Designing a minibinder against a bacterial AbiEii/AbiGii toxin family protein

An isoleucine on a target loop is the landmark of this site, with side chains from two binder helices gathered around it. The target is a bacterial nucleotidyl transferase of the AbiEii/AbiGii toxin family, and the binder is a 66-residue minibinder.

Target sequence: MITKEQIQELAKKFSIDWYSIMREYLQIVFLASLYESKSSQDVYFKGGTAIRLLLNSFRFSEDLDFTVRLHSEDIEKLVIKTVEKMKLTVPNIAFKKLKTIHKSYSGSLQFKDEEYKSPVNIHLEFSYREKPLTQKESVLETLFPVNPYPLIIHLSWNEILAEKIRALMTRTKGRDLFDTWYLMSKGTEIDLSLINKKMALYGRKITKEDIVNKVKNFNYEILEGDLNKYLPATHRKLTEQLKEILEKKLI

Starting binder: SIEDFDVETDIEFMLQLIEELKKNAWYLSKKEAEKLAKKWLKVAEKKAKTEEAKELIEEVRNAYVQ

The two are predicted to dock like this:
Amino acid sequence: MITKEQIQELAKKFSIDWYSIMREYLQIVFLASLYESKSSQDVYFKGGTAIRLLLNSFRFSEDLDFTVRLHSEDIEKLVIKTVEKMKLTVPNIAFKKLKTIHKSYSGSLQFKDEEYKSPVNIHLEFSYREKPLTQKESVLETLFPVNPYPLIIHLSWNEILAEKIRALMTRTKGRDLFDTWYLMSKGTEIDLSLINKKMALYGRKITKEDIVNKVKNFNYEILEGDLNKYLPATHRKLTEQLKEILEKKLI
Amino acid sequence: SIEDFDVETDIEFMLQLIEELKKNAWYLSKKEAEKLAKKWLKVAEKKAKTEEAKELIEEVRNAYVQ
Repeated sequence: MITKEQIQELAKKFSIDWYSIMREYLQIVFLASLYESKSSQDVYFKGGTAIRLLLNSFRFSEDLDFTVRLHSEDIEKLVIKTVEKMKLTVPNIAFKKLKTIHKSYSGSLQFKDEEYKSPVNIHLEFSYREKPLTQKESVLETLFPVNPYPLIIHLSWNEILAEKIRALMTRTKGRDLFDTWYLMSKGTEIDLSLINKKMALYGRKITKEDIVNKVKNFNYEILEGDLNKYLPATHRKLTEQLKEILEKKLI
Repeated sequence: SIEDFDVETDIEFMLQLIEELKKNAWYLSKKEAEKLAKKWLKVAEKKAKTEEAKELIEEVRNAYVQ
């Protein structure tokens, strides 16, 4: 179990609050426990936390999101086993199943301990509404006290980018604009065919011009308000430039 | 409040509603979650035009209102 002293050291190093540090520790321990199981081969890590942990993004992320080739019953068995393994490192961890909506098994992890000011919560989402199209494996290297480093099965960066562009086009959250930029800055290219396979789930088809226009018209106050609470203090100036930088990369 | 959602379509409205409802349901009793879902579904029903949005409305109703 991570100590208060280790949390304080990491919070100083990353210029972020203790809650974000503890949340990331618990995310990593959950992932390590999950990917020890043989049945995890059908579980594909994705979303902002995959970008954070596996591609070294500098924004913090709240959730653990997965695409799965499992039915709800098998997902639940895997999650329960994972939480039992996680308790070997984090005895005070609890799990609550949430309602399954839109073919996604949902739950929440809660860490509660009297040594800490508030509980730490992590939402888990295991989507089976669409098939994973790609697979990649990456070692999660971390400064957190987790040993050995887990081998993570995840969607390719191209597929994660396609889902982020779908999110950018179907909602207005600054984190989706940031993640789109970050993936492209790391060499991931727009694949409009793949994006439109993802958009077809919602009965839409888009062009590159639609994406450019969404970025151009993105409200700065919404961008700042959503994104800055997940950025270290040393990186919050990026929000001022992000729209222009991303727009140039899309053209 | 869900009326503050910055979305263009009824499907987008429902996707954001589902996300927020799941996150809020962690902190709520079963009765409180049902009451919130009923309140939010009233707004969603006024906005829903597509069959996809209507299907999502019924999924939320089945999950939280019964």

The structures and outcomes here all come from computer prediction, and none is measured in an assay.

That isoleucine is target I101. The binder's first helix runs past it, from target T170 and R204 at one end to the strands carrying target K96 and N121 at the other. The binder's third helix lies against the target loop spanning K99 to H102. Each design below is built on the working design, meaning the best so far, and compared with it.

1. The binder bearing E12Q, K22W and Y64W is predicted to underperform the working design by a wide margin. Originally, binder E12 forms a salt bridge with target R204, binder K22 pairs with target E125, and binder Y64 rests against target K99 and I101. The changes remove two charges and add two large rings, and the model can no longer place the binder reliably. With all three made together, none can be singled out.

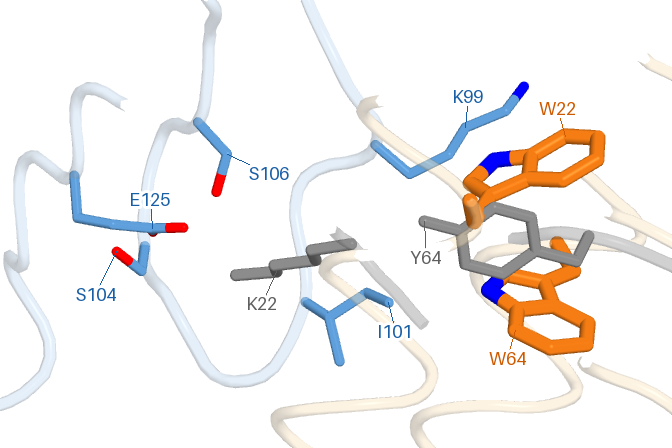
K22W and Y64W, overlaid on the earlier pose near target K99, I101, S106 and E125, with old side chains gray, new ones orange and target residues blue. Only one of the repeated predictions is pictured each time, with dashes for its possible hydrogen bonds; the text follows the consensus of the predictions, so the two can differ.

2. So, the E59N variant versus the working design: the variant is expected to bind more weakly. Binder E59, on the third helix, hydrogen bonds to the backbone of target H102. Asparagine can also hydrogen bond, but it is shorter and uncharged, so it may not reach or hold that backbone as well. The variant's placement is too uncertain to check this.

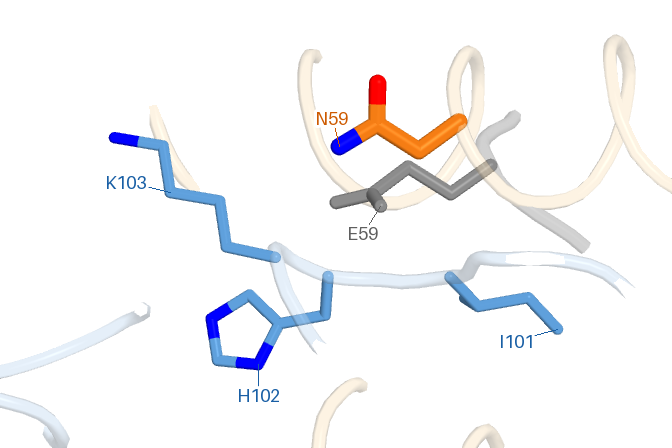
E59N beside target I101, H102 and K103.

3. In comparison to the working design, the binder carrying E12L shows a large loss of predicted affinity. Binder E12 lies against target T170 while pairing with target R204. Leucine could offer nonpolar contact to the threonine, but has nothing for the arginine. No dependable pose emerges. Since this change comes alone, it suggests that the acid matters, which also fits design 1.

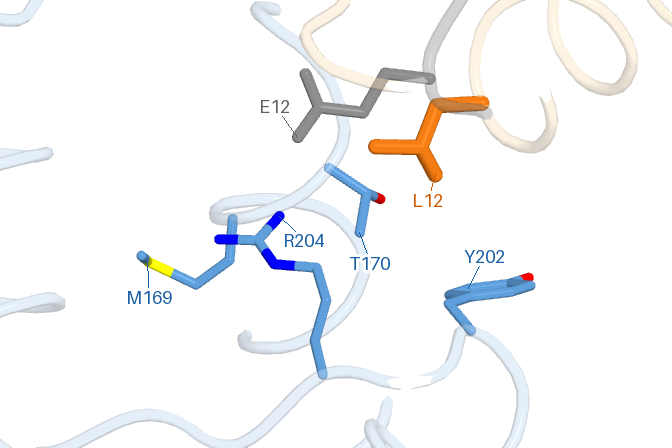
E12L with target M169, T170, Y202 and R204.

4. Think of E19M as a major downgrade to predicted binding. Binder E19, midway along the first helix, makes a salt bridge with target R171. Methionine is similarly long and flexible but neutral, and the model finds no convincing arrangement for the complex. The likely cost is the missing carboxylate next to the basic target loop that holds R171 and K173.

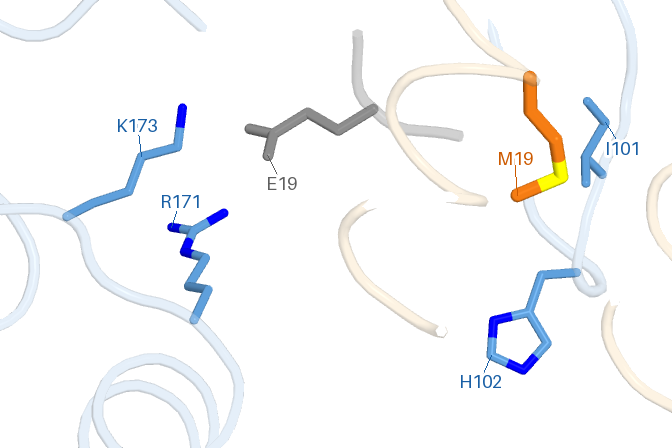
E19M, overlaid on the earlier pose, with target I101, H102, R171 and K173.

5. Modelled binding to the target, given K22Y, drops sharply. Besides pairing with target E125, binder K22 hydrogen bonds to target S106 and lies against both that serine and target I101. Tyrosine replaces a slim, flexible chain with a rigid ring, and leaves the pose unresolved. Like the tryptophan in design 1, it may be too bulky for this spot.

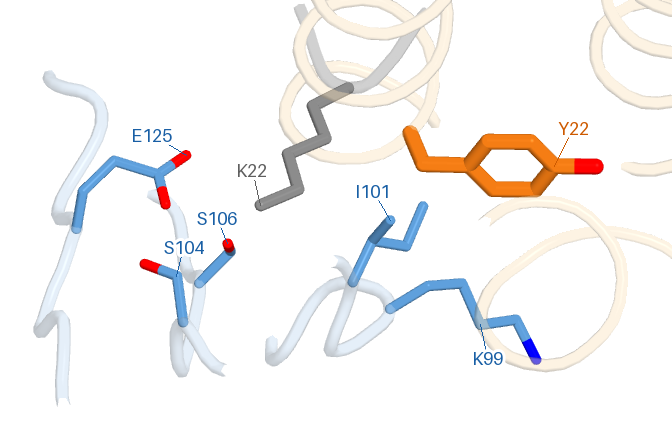
K22Y, overlaid on the earlier pose, among target K99, I101, S104, S106 and E125.

6. Should the binder carry D6N, E12R and L56M, its predicted affinity will fall steeply. In the working design, binder D6 sits in a loop and hydrogen bonds through its backbone to target T172, while binder L56 leans on target H102. E12R puts a positive charge where an acid faced target R204. Repulsion there would fit the earlier results at position 12, but the new contacts are uncertain and the other two changes may contribute.

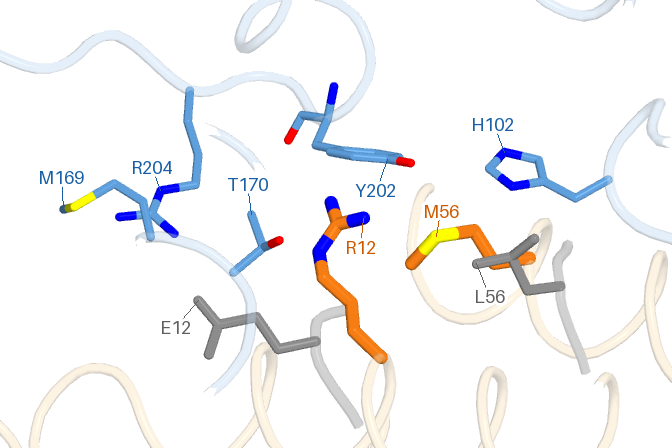
E12R and L56M, overlaid on the earlier pose, with target H102, T170, Y202 and R204.

7. The binder bearing L15F, I18T and V60I underperforms the working design in the prediction. All three positions are nonpolar to begin with: binder L15 contacts target H102 and Y202, binder I18 contacts target I101, and binder V60 only grazes I101. Two side chains grow, and one becomes smaller and more polar. That could disturb the fit around the target loop, though no trustworthy pose shows which change matters.

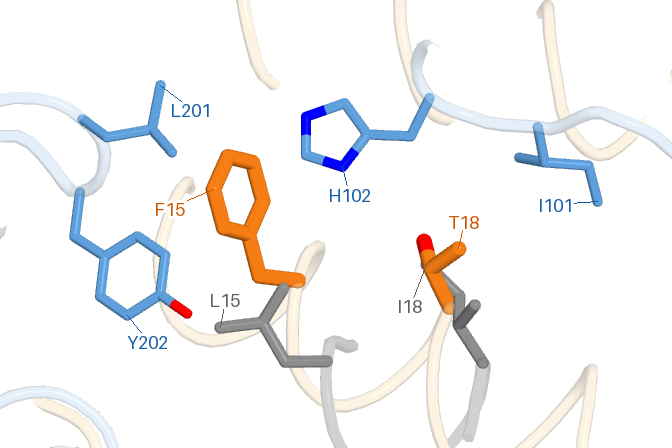
L15F and I18T near target I101, H102, L201 and Y202.

8. So, the A25R variant versus the working design: the variant is computed to bind less tightly. Binder A25, near the end of the first helix, hardly reaches target K96. The arginine does pack against target L98, and elsewhere binder K22 gains contact with target H123 and binder W26 a hydrogen bond to target S108. However, the new positive charge sits close to target K96, and that repulsion plausibly outweighs the gains.

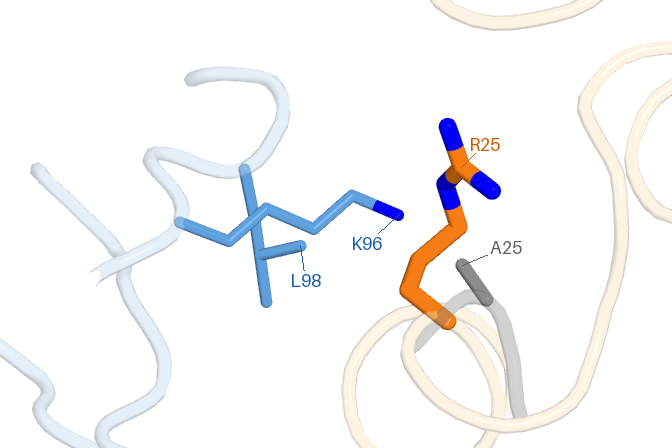
A25R next to target K96 and L98.

9. Compared with the working design, the binder carrying K22R shows a severe loss of predicted affinity. Arginine keeps the charge that lets binder K22 pair with target E125, yet the model cannot settle on a pose. Charge alone is evidently not enough. The broad guanidinium group may fit poorly beside target I101 and S106, as suspected for the aromatic rings.

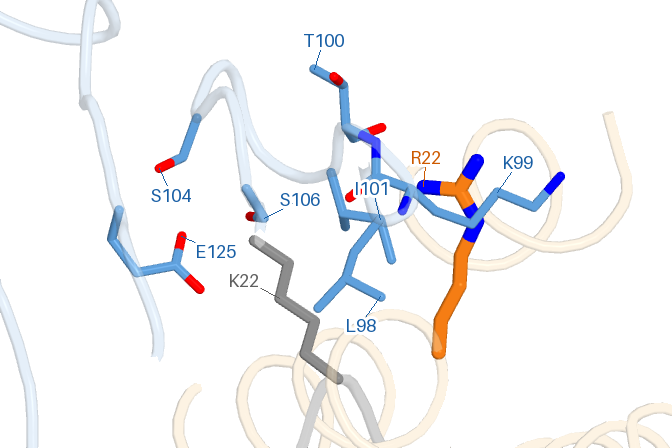
K22R, overlaid on the earlier pose, with target K99, I101, S104, S106 and E125.

10. Think of Y27K as an upgrade to predicted binding. Binder Y27, at the end of the first helix, only brushes target N121, and the lysine makes no lasting target contact. The differences appear nearby: binder W26 gains a backbone hydrogen bond to target K96 and stops packing on target S108, and binder K22 now touches target H123. Binder E19 also comes close to the like charge of target D63. The helix may seat itself a little differently, but these mixed shifts don't clearly explain the gain. Y27K is carried forward into the working design.

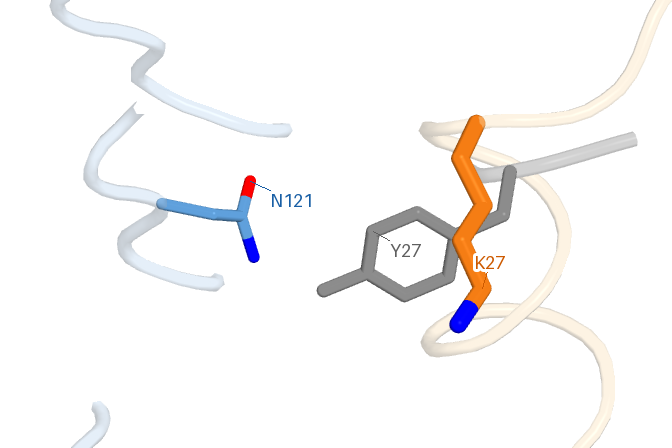
Y27K near target N121.

11. Predicted binding of this binder, given L56H, drops a long way. Binder L56 gives target H102 a nonpolar surface to rest on. Histidine is flatter and more polar, and with it the binder has no well-defined position on the target. Leucine's shape and greasy character probably suit this contact better.

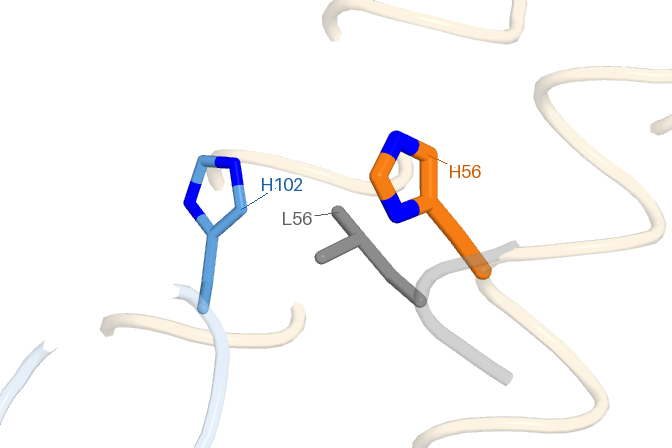
L56H facing target H102.

12. Should the binder carry E19D, L56V and E59R, its computed affinity will fall heavily. E19D shortens the acid that reaches target R171, and L56V shortens the side chain against target H102. E59R reverses the charge of a residue that touches target I101 and hydrogen bonds to the H102 backbone. All three positions have already proved sensitive to single changes, but with no reliable pose, the loss can't be divided among them.

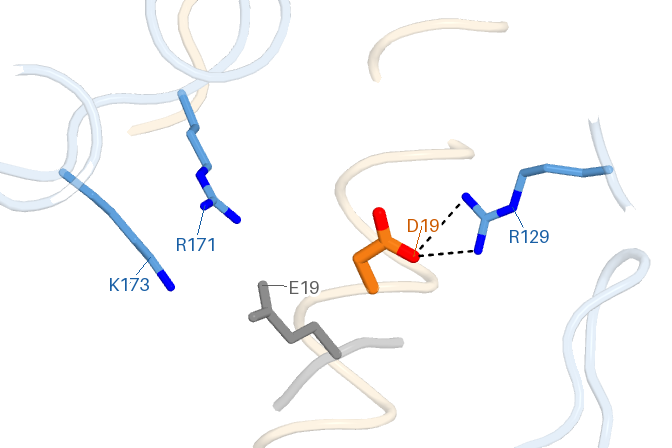
E19D with target R129, R171 and K173.

13. The binder bearing K22R, now alongside Y27K, is again predicted to underperform the working design badly. This time there is a pose to read. The arginine keeps the salt bridge to target E125 and hydrogen bonds to the backbone of target K99, I101 and S104, but lacks lysine's hydrogen bond to target S106 and its contact with target H123. Meanwhile, binder W26 loses its backbone bond to target K96, and binder K23 ends up near the positive target R175. Accommodating the larger group may shift the helix at a cost the new bonds don't repay.

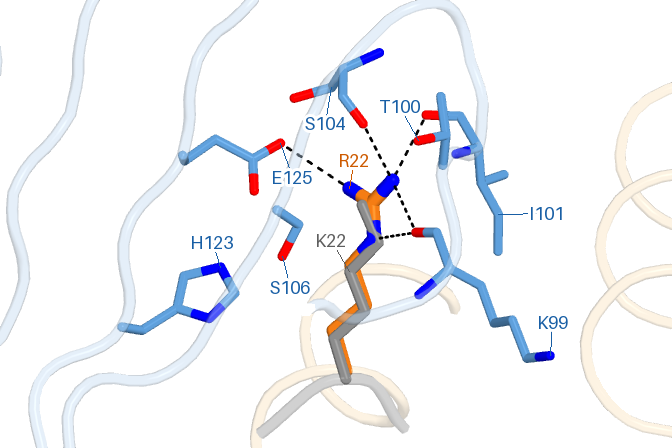
K22R among target K99, I101, S104, S106, H123 and E125.

14. So, the variant with A25L, V60E and Y64I versus the working design: the variant is predicted to bind far more weakly. In the working design, the backbone of binder A25 hydrogen bonds to target K96, binder V60 packs against target I101, and binder Y64 covers target K99 and I101. The changes add bulk at 25, put a charge against the isoleucine and remove an aromatic ring. Any of these could hurt, and the pose is too doubtful to say which.

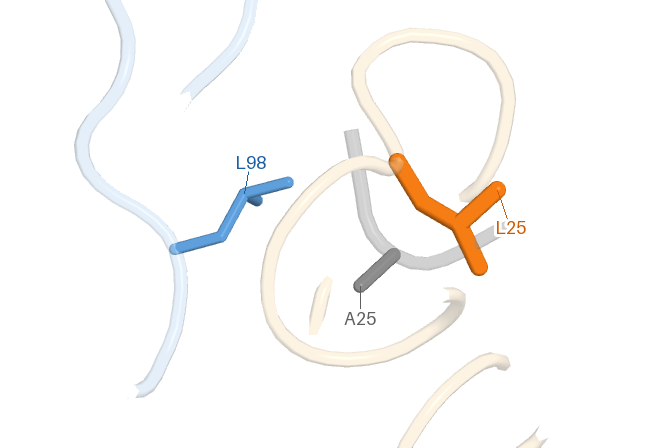
A25L, overlaid on the earlier pose, beside target L98.

15. In comparison to the working design, the binder carrying K22Q, W26A and L28M shows a gain in predicted affinity. Binder Q22 gives up lysine's contacts, including the salt bridge to target E125, and instead packs on target L98 and hydrogen bonds to the backbone of target K99. Binder A26 loses tryptophan's contact with target N121, but touches target L98 and makes backbone hydrogen bonds to target K96 and Q110. Binder M28, in the following loop, adds a backbone bond to target K96, which the leucine scarcely touched. Binder E59 no longer packs on target I101. Smaller side chains at 22 and 26 may let the end of the helix settle against the target strand, though no change is tested alone. All three are kept.

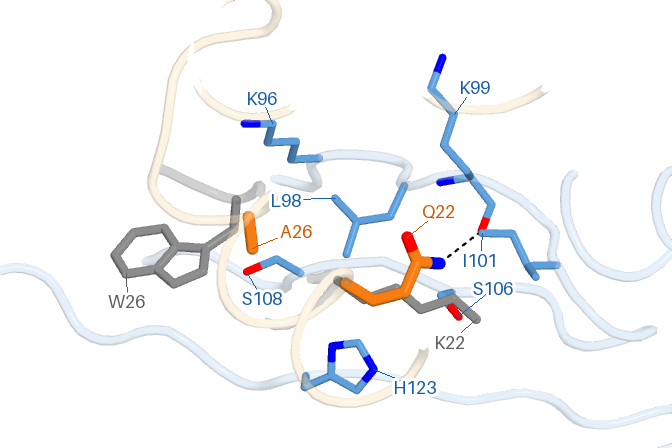
K22Q and W26A with target K96, L98, K99, I101, S106 and H123.

The best design overall is this last one, combining K22Q, W26A, Y27K and L28M. It is predicted to bind far better than the starting binder, and its interface is modelled with confidence.

Final binder: SIEDFDVETDIEFMLQLIEELQKNAAKMSKKEAEKLAKKWLKVAEKKAKTEEAKELIEEVRNAYVQ

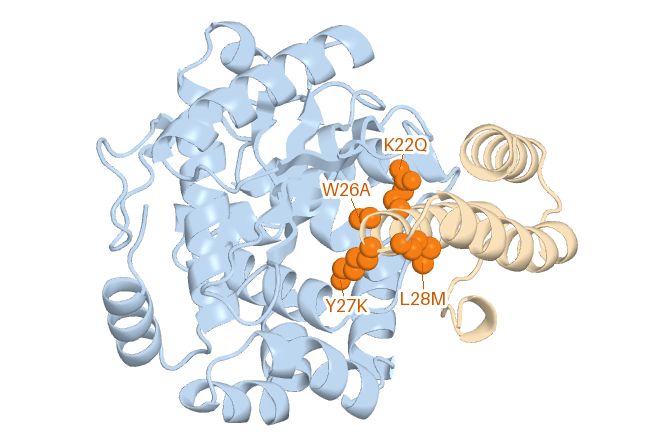
The final complex, with the target pale blue, the binder pale orange and side chains that differ from the start as orange spheres.

So what does this target want? The predictions favor acids facing its basic residues, above all binder E12 against target R204 and binder E19 against target R171, where nonpolar replacements are very costly. Binder E8, E20 and K23 add salt bridges to target R204, K173 and D63 respectively, though they are never varied.

Around target I101 and H102, the predictions favor keeping the largely nonpolar cover of binder L15, I18, L56, V60, A63 and Y64, along with binder E59 for its hydrogen bond to the loop backbone. Of these, only L56 and E59 are tested singly, and histidine at 56 and asparagine at 59 both fare worse.

Near target K96 and L98, the favored combination is a slim polar side chain at binder position 22, alanines at 25 and 26, lysine at 27 and methionine at 28, with the binder's backbone supplying much of the hydrogen bonding. The salt bridge to target E125 appears dispensable in that setting. The predictions argue against aromatic rings or arginine at 22, arginine at 25, and removing the charge at 12 or 19.